# Mutating an antibody Fv against a DUF4404 family protein

A lysine at the end of a helix stands out in this binding site, where the starting antibody meets it with both a tryptophan and a glutamate. The target is a DUF4404 family protein from Chloroflexota, possibly a single domain of it, and the binder is an antibody Fv. All structures are predictions, and every effect on binding is computed from them rather than measured.

Target sequence: MAPEPLKKLQQEIEKTQASNDEQAASMADLRDHIQRAIDEPENAPGLLEALRDSFAQFQADHPQLAAAIQSAVDFLAESGV

Starting design: VH: EVQLQESGAELMKPGASVKISCKATGYTFTNLWIEWIKQRPGHSLEWIGEINPNSGKTYYNEKVKGKVTFTADASSNTAYMQLSSLTSEDSAVYYCARNGDFDSYWGQGTTLTVSS VL: DIELTQSPATLSVTPGDSVSLSCRASQSVYNALHWYQQKSHESPRLLIKYTSNSASGIPSRFSGSGSGTDFTLSINSVETEDFGVYFCQQDLDDPATFGGGTKLDIK

HC and LC mark the binder's heavy and light chains, each numbered sequentially. At the start, the lysine, target K15, lies against HC W33 and forms a salt bridge with HC E50. HC D101 and HC F102 cover the target's D61–P63 stretch, while the light chain faces mainly the helix running from target Q64 to D74.

## 1. LC Y30->E

LC Y30->E is predicted to be very harmful. The tyrosine, in CDR-L1, packs against target Q70, S71 and D74 and hydrogen-bonds to D74. With glutamate, no reliable binding arrangement emerges. Losing the ring and bringing a negative charge toward target D74 are both plausible causes, and the starting design is kept.

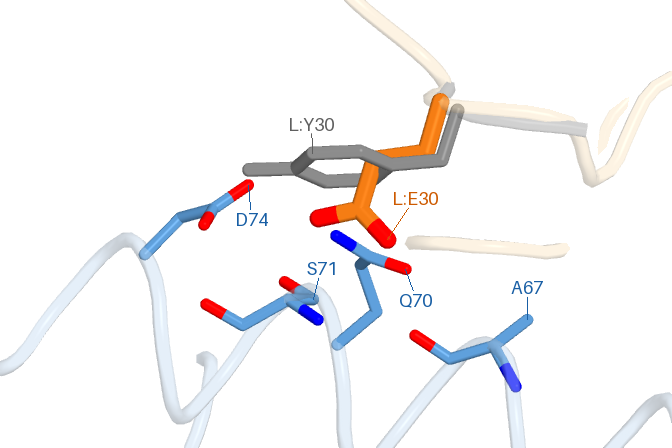
LC Y30->E overlaid on the earlier pose near target A67, Q70, S71 and D74, with the old side chain gray, the new one orange and target residues blue. Throughout, dashed lines are the polar contacts of just the one model drawn; the text goes by what most predictions agree on, which may be fewer bonds.

## 2. LC N31->Y

With LC N31->Y, predicted affinity increases. The asparagine in CDR-L1 only grazes target A67, whereas the tyrosine packs against target Q70, hydrogen-bonds to D74 and uses its backbone to bond to S71. A long, uncharged ring with a hydroxyl appears well suited to this polar, acidic helix face.

This becomes the best design so far. The light chain also sits differently in it, with LC L92 now beside target E4 and K8 instead of A67 and S71.

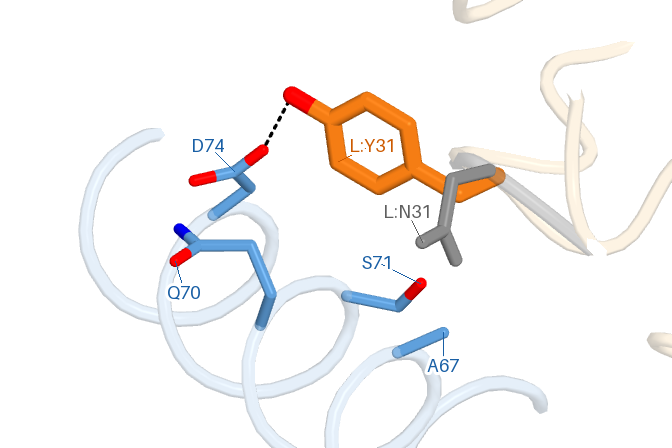
LC N31->Y near target A67, Q70, S71 and D74, with the old binder overlaid on the new pose.

## 3. HC D101->F

The predicted effect of HC D101->F is strongly negative. This CDR-H3 aspartate hydrogen-bonds to target H62 and rests against P63, while the phenylalanine variant cannot be placed on the target with confidence. The ring cannot replace the carboxylate's hydrogen bonding and may be too bulky here, so the aspartate stays.

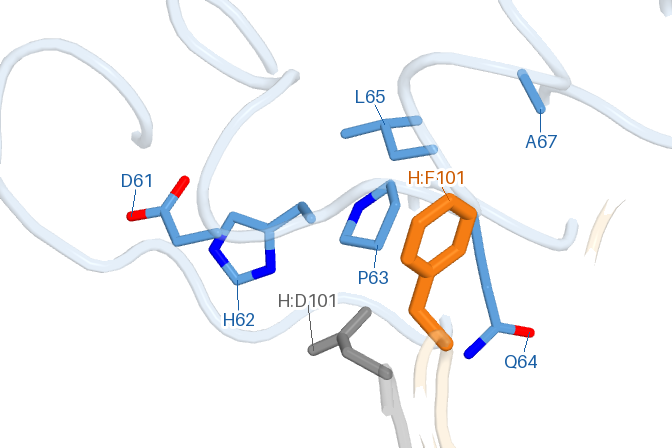
HC D101->F overlaid on the earlier pose, with target D61, H62, P63, Q64, L65 and A67.

## 4. HC T30->E

HC T30->E is predicted to be harmless but brings no gain. Neither side chain at this CDR-H1 position keeps a consistent contact with the target, which fits the neutral result. Some added packing of HC D101 against target H62 makes no evident difference, and the mutation is not carried forward.

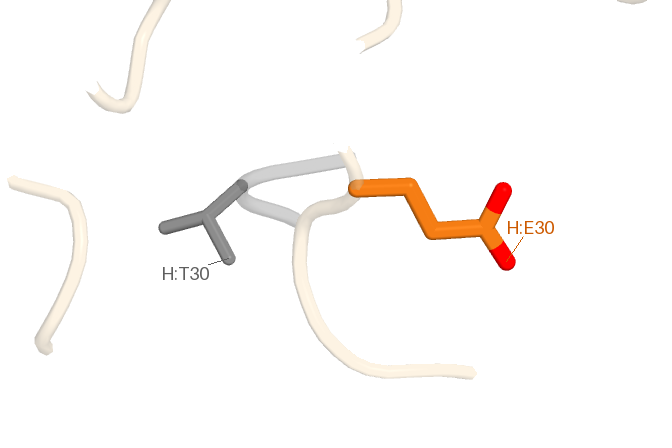
HC T30->E, with no target residue near enough to be drawn.

## 5. LC L92->F

The design carrying LC L92->F is expected to be a much weaker binder. Leucine in CDR-L3 packs against target E4 and K8, one helical turn apart, probably along the hydrocarbon parts of their side chains. Phenylalanine leaves the predicted complex uncertain, which suggests that a larger, rigid ring fits this spot poorly. Leucine is retained.

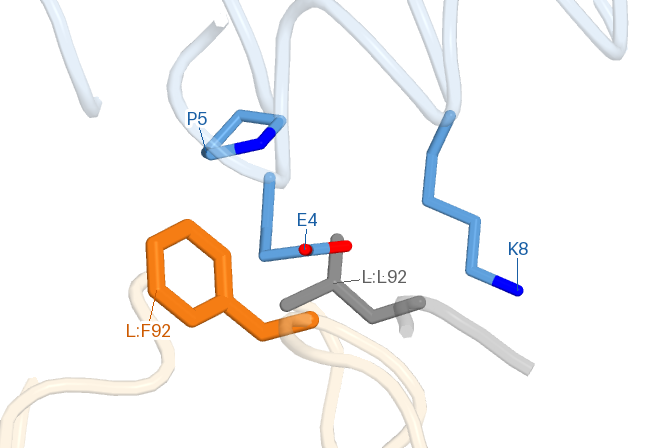
LC L92->F beside target E4, P5 and K8.

## 6. HC D101->S

HC D101->S is inferior by the score to the best design so far. The hydrogen bond to target H62 and the packing on P63 disappear, leaving only a faint contact with target Q64. Serine is polar but shorter and uncharged, so polarity alone seems insufficient to replace aspartate. The mutation is dropped.

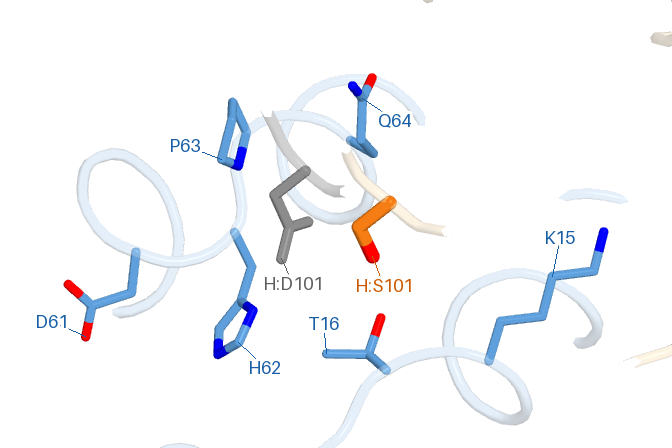
HC D101->S with target K15, T16, D61, H62, P63 and Q64.

## 7. LC L92->V

Predicted affinity decreases with LC L92->V. Where leucine lies against both target E4 and K8, valine just brushes K8. It is still hydrophobic but one carbon shorter, and probably lacks the reach. Together with the phenylalanine result, this points to a need for a particular size and shape, and leucine remains.

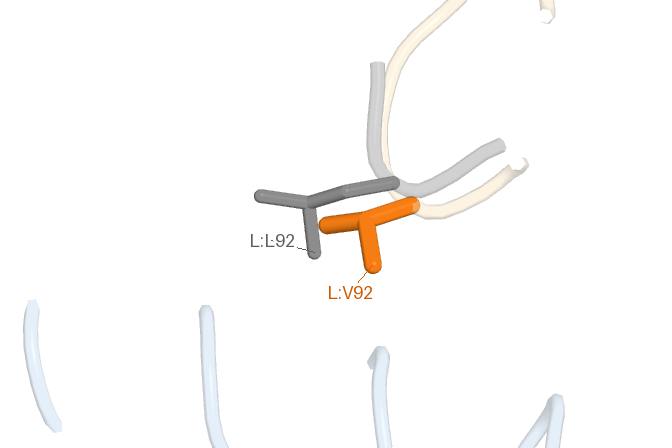
LC L92->V, with the old binder overlaid on the new pose and no target residue near enough to be drawn.

## 8. LC Y30->E

LC Y30->E, now made alongside LC Y31, again has a strongly negative predicted effect. In this background LC Y30 packs against target P5, S71, D74 and F75, spanning two helices, and hydrogen-bonds to E78. The glutamate variant has no dependable pose. It presumably gives up that broad packing while facing two acids, target D74 and E78, and it is discarded.

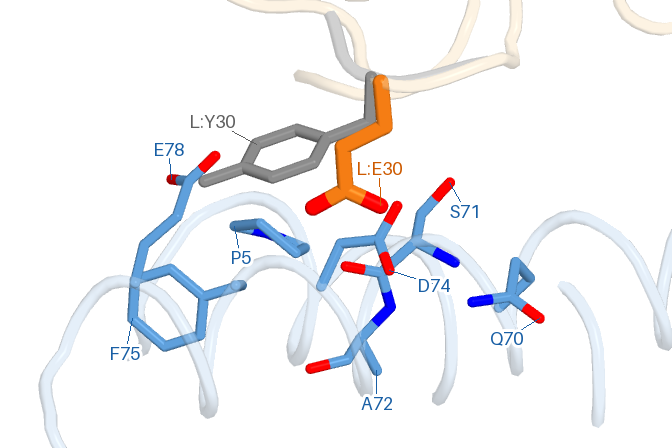
LC Y30->E overlaid on the earlier pose, with target P5, Q70, S71, A72, D74, F75 and E78.

## 9. HC P53->V and HC G100->R

Together, HC P53->V and HC G100->R are predicted to be helpful. Position 53, in CDR-H2, has no lasting target contact before or after. In CDR-H3, glycine offers only a backbone hydrogen bond to target Q64, whereas arginine forms a salt bridge with target E12 and packs against K15 and Q64.

Nearby, HC N31 gains a hydrogen bond to the backbone of target K15, and HC Y59 packs against that lysine. HC D101 trades its contacts with target H62 and P63 for a bond from its own backbone to Q64. The arginine offers the more visible explanation, but neither mutation is tested alone. Both enter the best design so far.

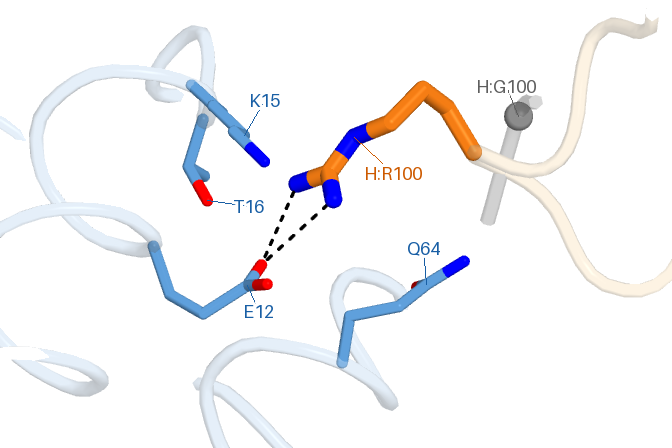
HC G100->R with target E12, K15, T16 and Q64.

## 10. LC Y50->H and LC D91->T

The design combining LC Y50->H and LC D91->T is superior by the score. In CDR-L2, histidine keeps the tyrosine's packing against target Q64 and A67 and adds P63. In CDR-L3, threonine preserves the backbone hydrogen bond to target K8, giving up the aspartate's salt bridge with K8 but also removing a negative charge close to target E12.

Elsewhere, LC D93 gains a salt bridge with target K7, and HC W33 bonds to the backbone of target K15. Packing is lost between HC K57 and target E14, and between LC L92 and target E4 and P5. Relief of repulsion and a better ring fit could each contribute, but their effects cannot be separated. Both mutations are carried forward.

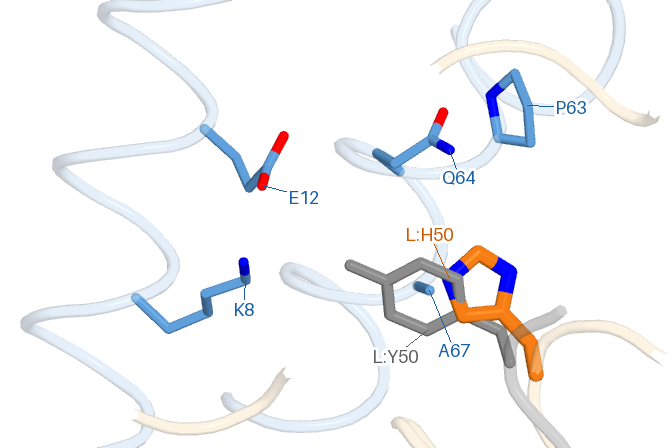
LC Y50->H with target K8, E12, P63, Q64 and A67.

## 11. HC T30->E

On this newer background, HC T30->E leaves predicted affinity essentially unchanged. The threonine now hydrogen-bonds to target Q17, a loop residue that glutamate hardly reaches. LC H50 gains a hydrogen bond to target Q64, while HC Y59 loses its packing against target Q11. Either these changes offset one another or the bond to Q17 matters little. The threonine stays.

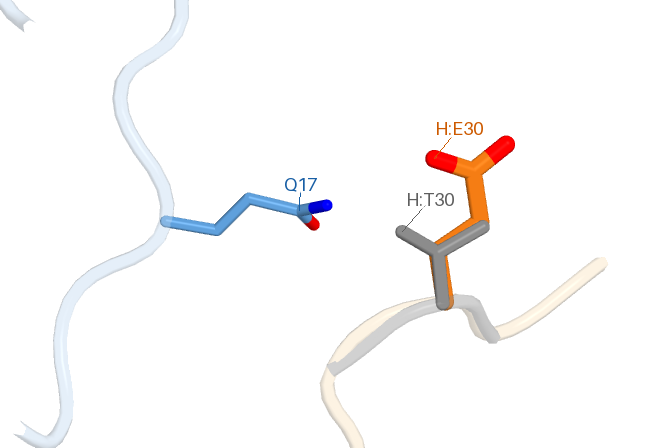
HC T30->E beside target Q17.

## 12. LC L92->T

LC L92->T causes a large decrease in predicted affinity. Leucine by now makes only glancing contact with target E4, P5 and K8, and threonine retains just the one with K8. LC D94 gains a salt bridge with target K8, but three heavy-chain hydrogen bonds vanish: HC T30 to target Q17, HC W33 to the backbone of target K15, and the HC R100 backbone to target Q64.

The small local change does not account for so large a loss. Leucine may help set the loop's shape or the angle at which the Fv sits, and it is kept.

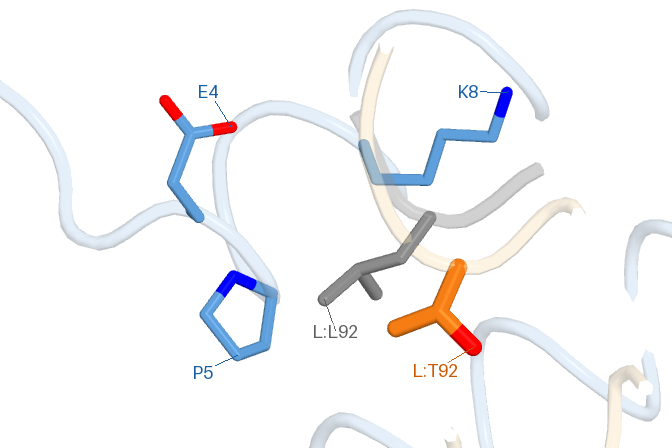
LC L92->T beside target E4, P5 and K8.

## 13. HC D101->Q and LC Y30->S

The pair HC D101->Q and LC Y30->S is far inferior by the score. Beforehand, HC D101 lightly contacts target P63 and Q64, while LC Y30 packs against target P5, S71, D74, F75 and E78 and hydrogen-bonds to E78. Afterward, no trustworthy pose is found. Serine is too small to cover the tyrosine's patch, but other substitutions at HC D101 are also predicted to be harmful, so either mutation could be responsible. Neither is adopted.

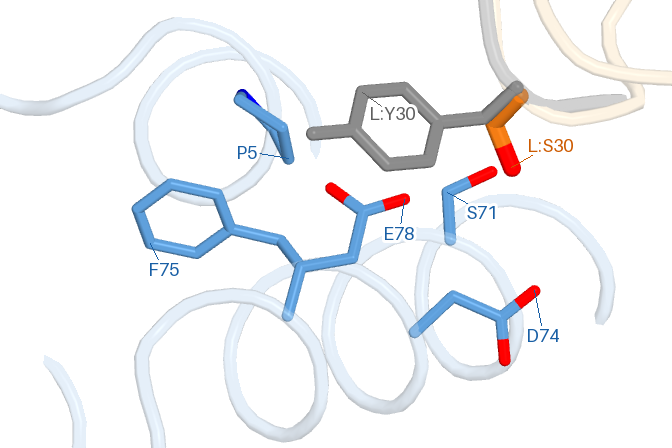
LC Y30->S overlaid on the earlier pose, with target P5, S71, D74, F75 and E78.

## 14. LC T51->I

LC T51->I yields what is expected to be a stronger binder. Neither residue at this CDR-L2 position makes a persistent target contact, so direct interactions do not explain the gain. LC Y31 recovers its backbone hydrogen bond to target S71, and LC L92 again packs against target E4, hinting that isoleucine helps position the light-chain loops. This becomes the best design so far.

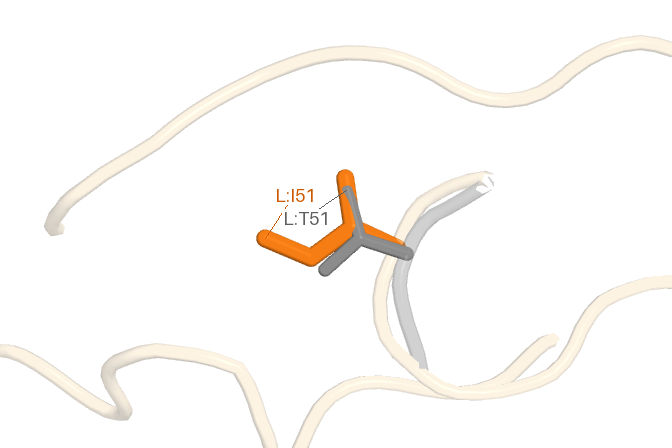
LC T51->I, with no target residue near enough to be drawn.

## 15. HC D101->V

HC D101->V is predicted to be severely harmful. The aspartate bonds through its backbone to target Q64, whereas valine only skims target P63 and Q64. Valine has the same backbone groups, so the loss suggests a change in how CDR-H3 sits. A role for aspartate in holding that loop would also fit the phenylalanine, serine and glutamine designs. The mutation is not kept.

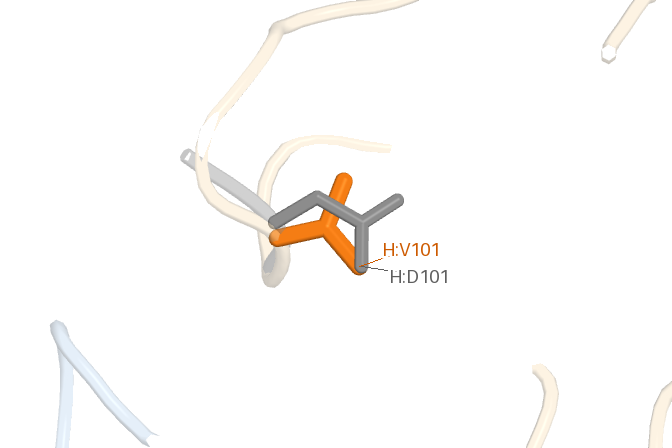
HC D101->V, with no target residue near enough to be drawn.

## The final design and what the target favors

The best overall is design 14, which carries HC P53->V, HC G100->R, LC N31->Y, LC Y50->H, LC T51->I and LC D91->T. It is expected to be a much stronger binder than the starting design, and its interface is predicted with confidence.

Final design: VH: EVQLQESGAELMKPGASVKISCKATGYTFTNLWIEWIKQRPGHSLEWIGEINVNSGKTYYNEKVKGKVTFTADASSNTAYMQLSSLTSEDSAVYYCARNRDFDSYWGQGTTLTVSS VL: DIELTQSPATLSVTPGDSVSLSCRASQSVYYALHWYQQKSHESPRLLIKHISNSASGIPSRFSGSGSGTDFTLSINSVETEDFGVYFCQQTLDDPATFGGGTKLDIK

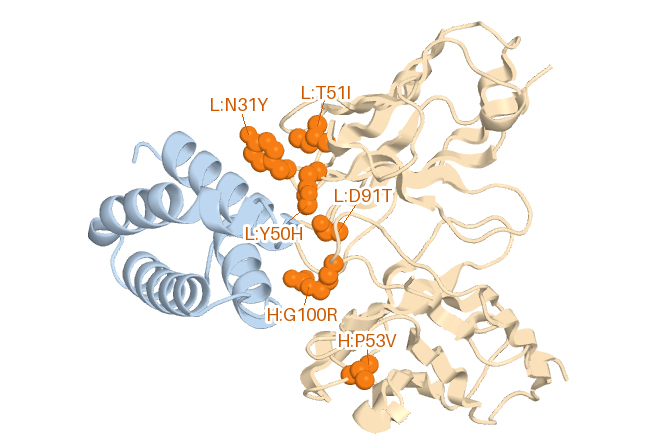
The whole final complex, with the target pale blue, the binder pale orange and side chains that differ from the start as orange spheres.

The predictions favor tyrosines at LC 30 and LC 31, packing along the target helix from Q70 to E78 and hydrogen-bonding to its acids. Around target K15, the final model keeps aromatic rings at HC W33 and HC Y59 and an acid at HC E50, although these are never varied. A long, positive side chain at HC 100 reaches target E12 despite lying near K15, with neutral threonine at LC 91 and histidine at LC 50. Support for these three comes only from paired mutations. Isoleucine is favored at LC 51, apparently for indirect reasons.

The predictions also favor keeping leucine at LC 92 and aspartate at HC 101, modest as their final contacts look. They argue against an acid at LC 30, against aromatic or shorter, β-branched residues at LC 92, and against hydrophobic residues or serine at HC 101.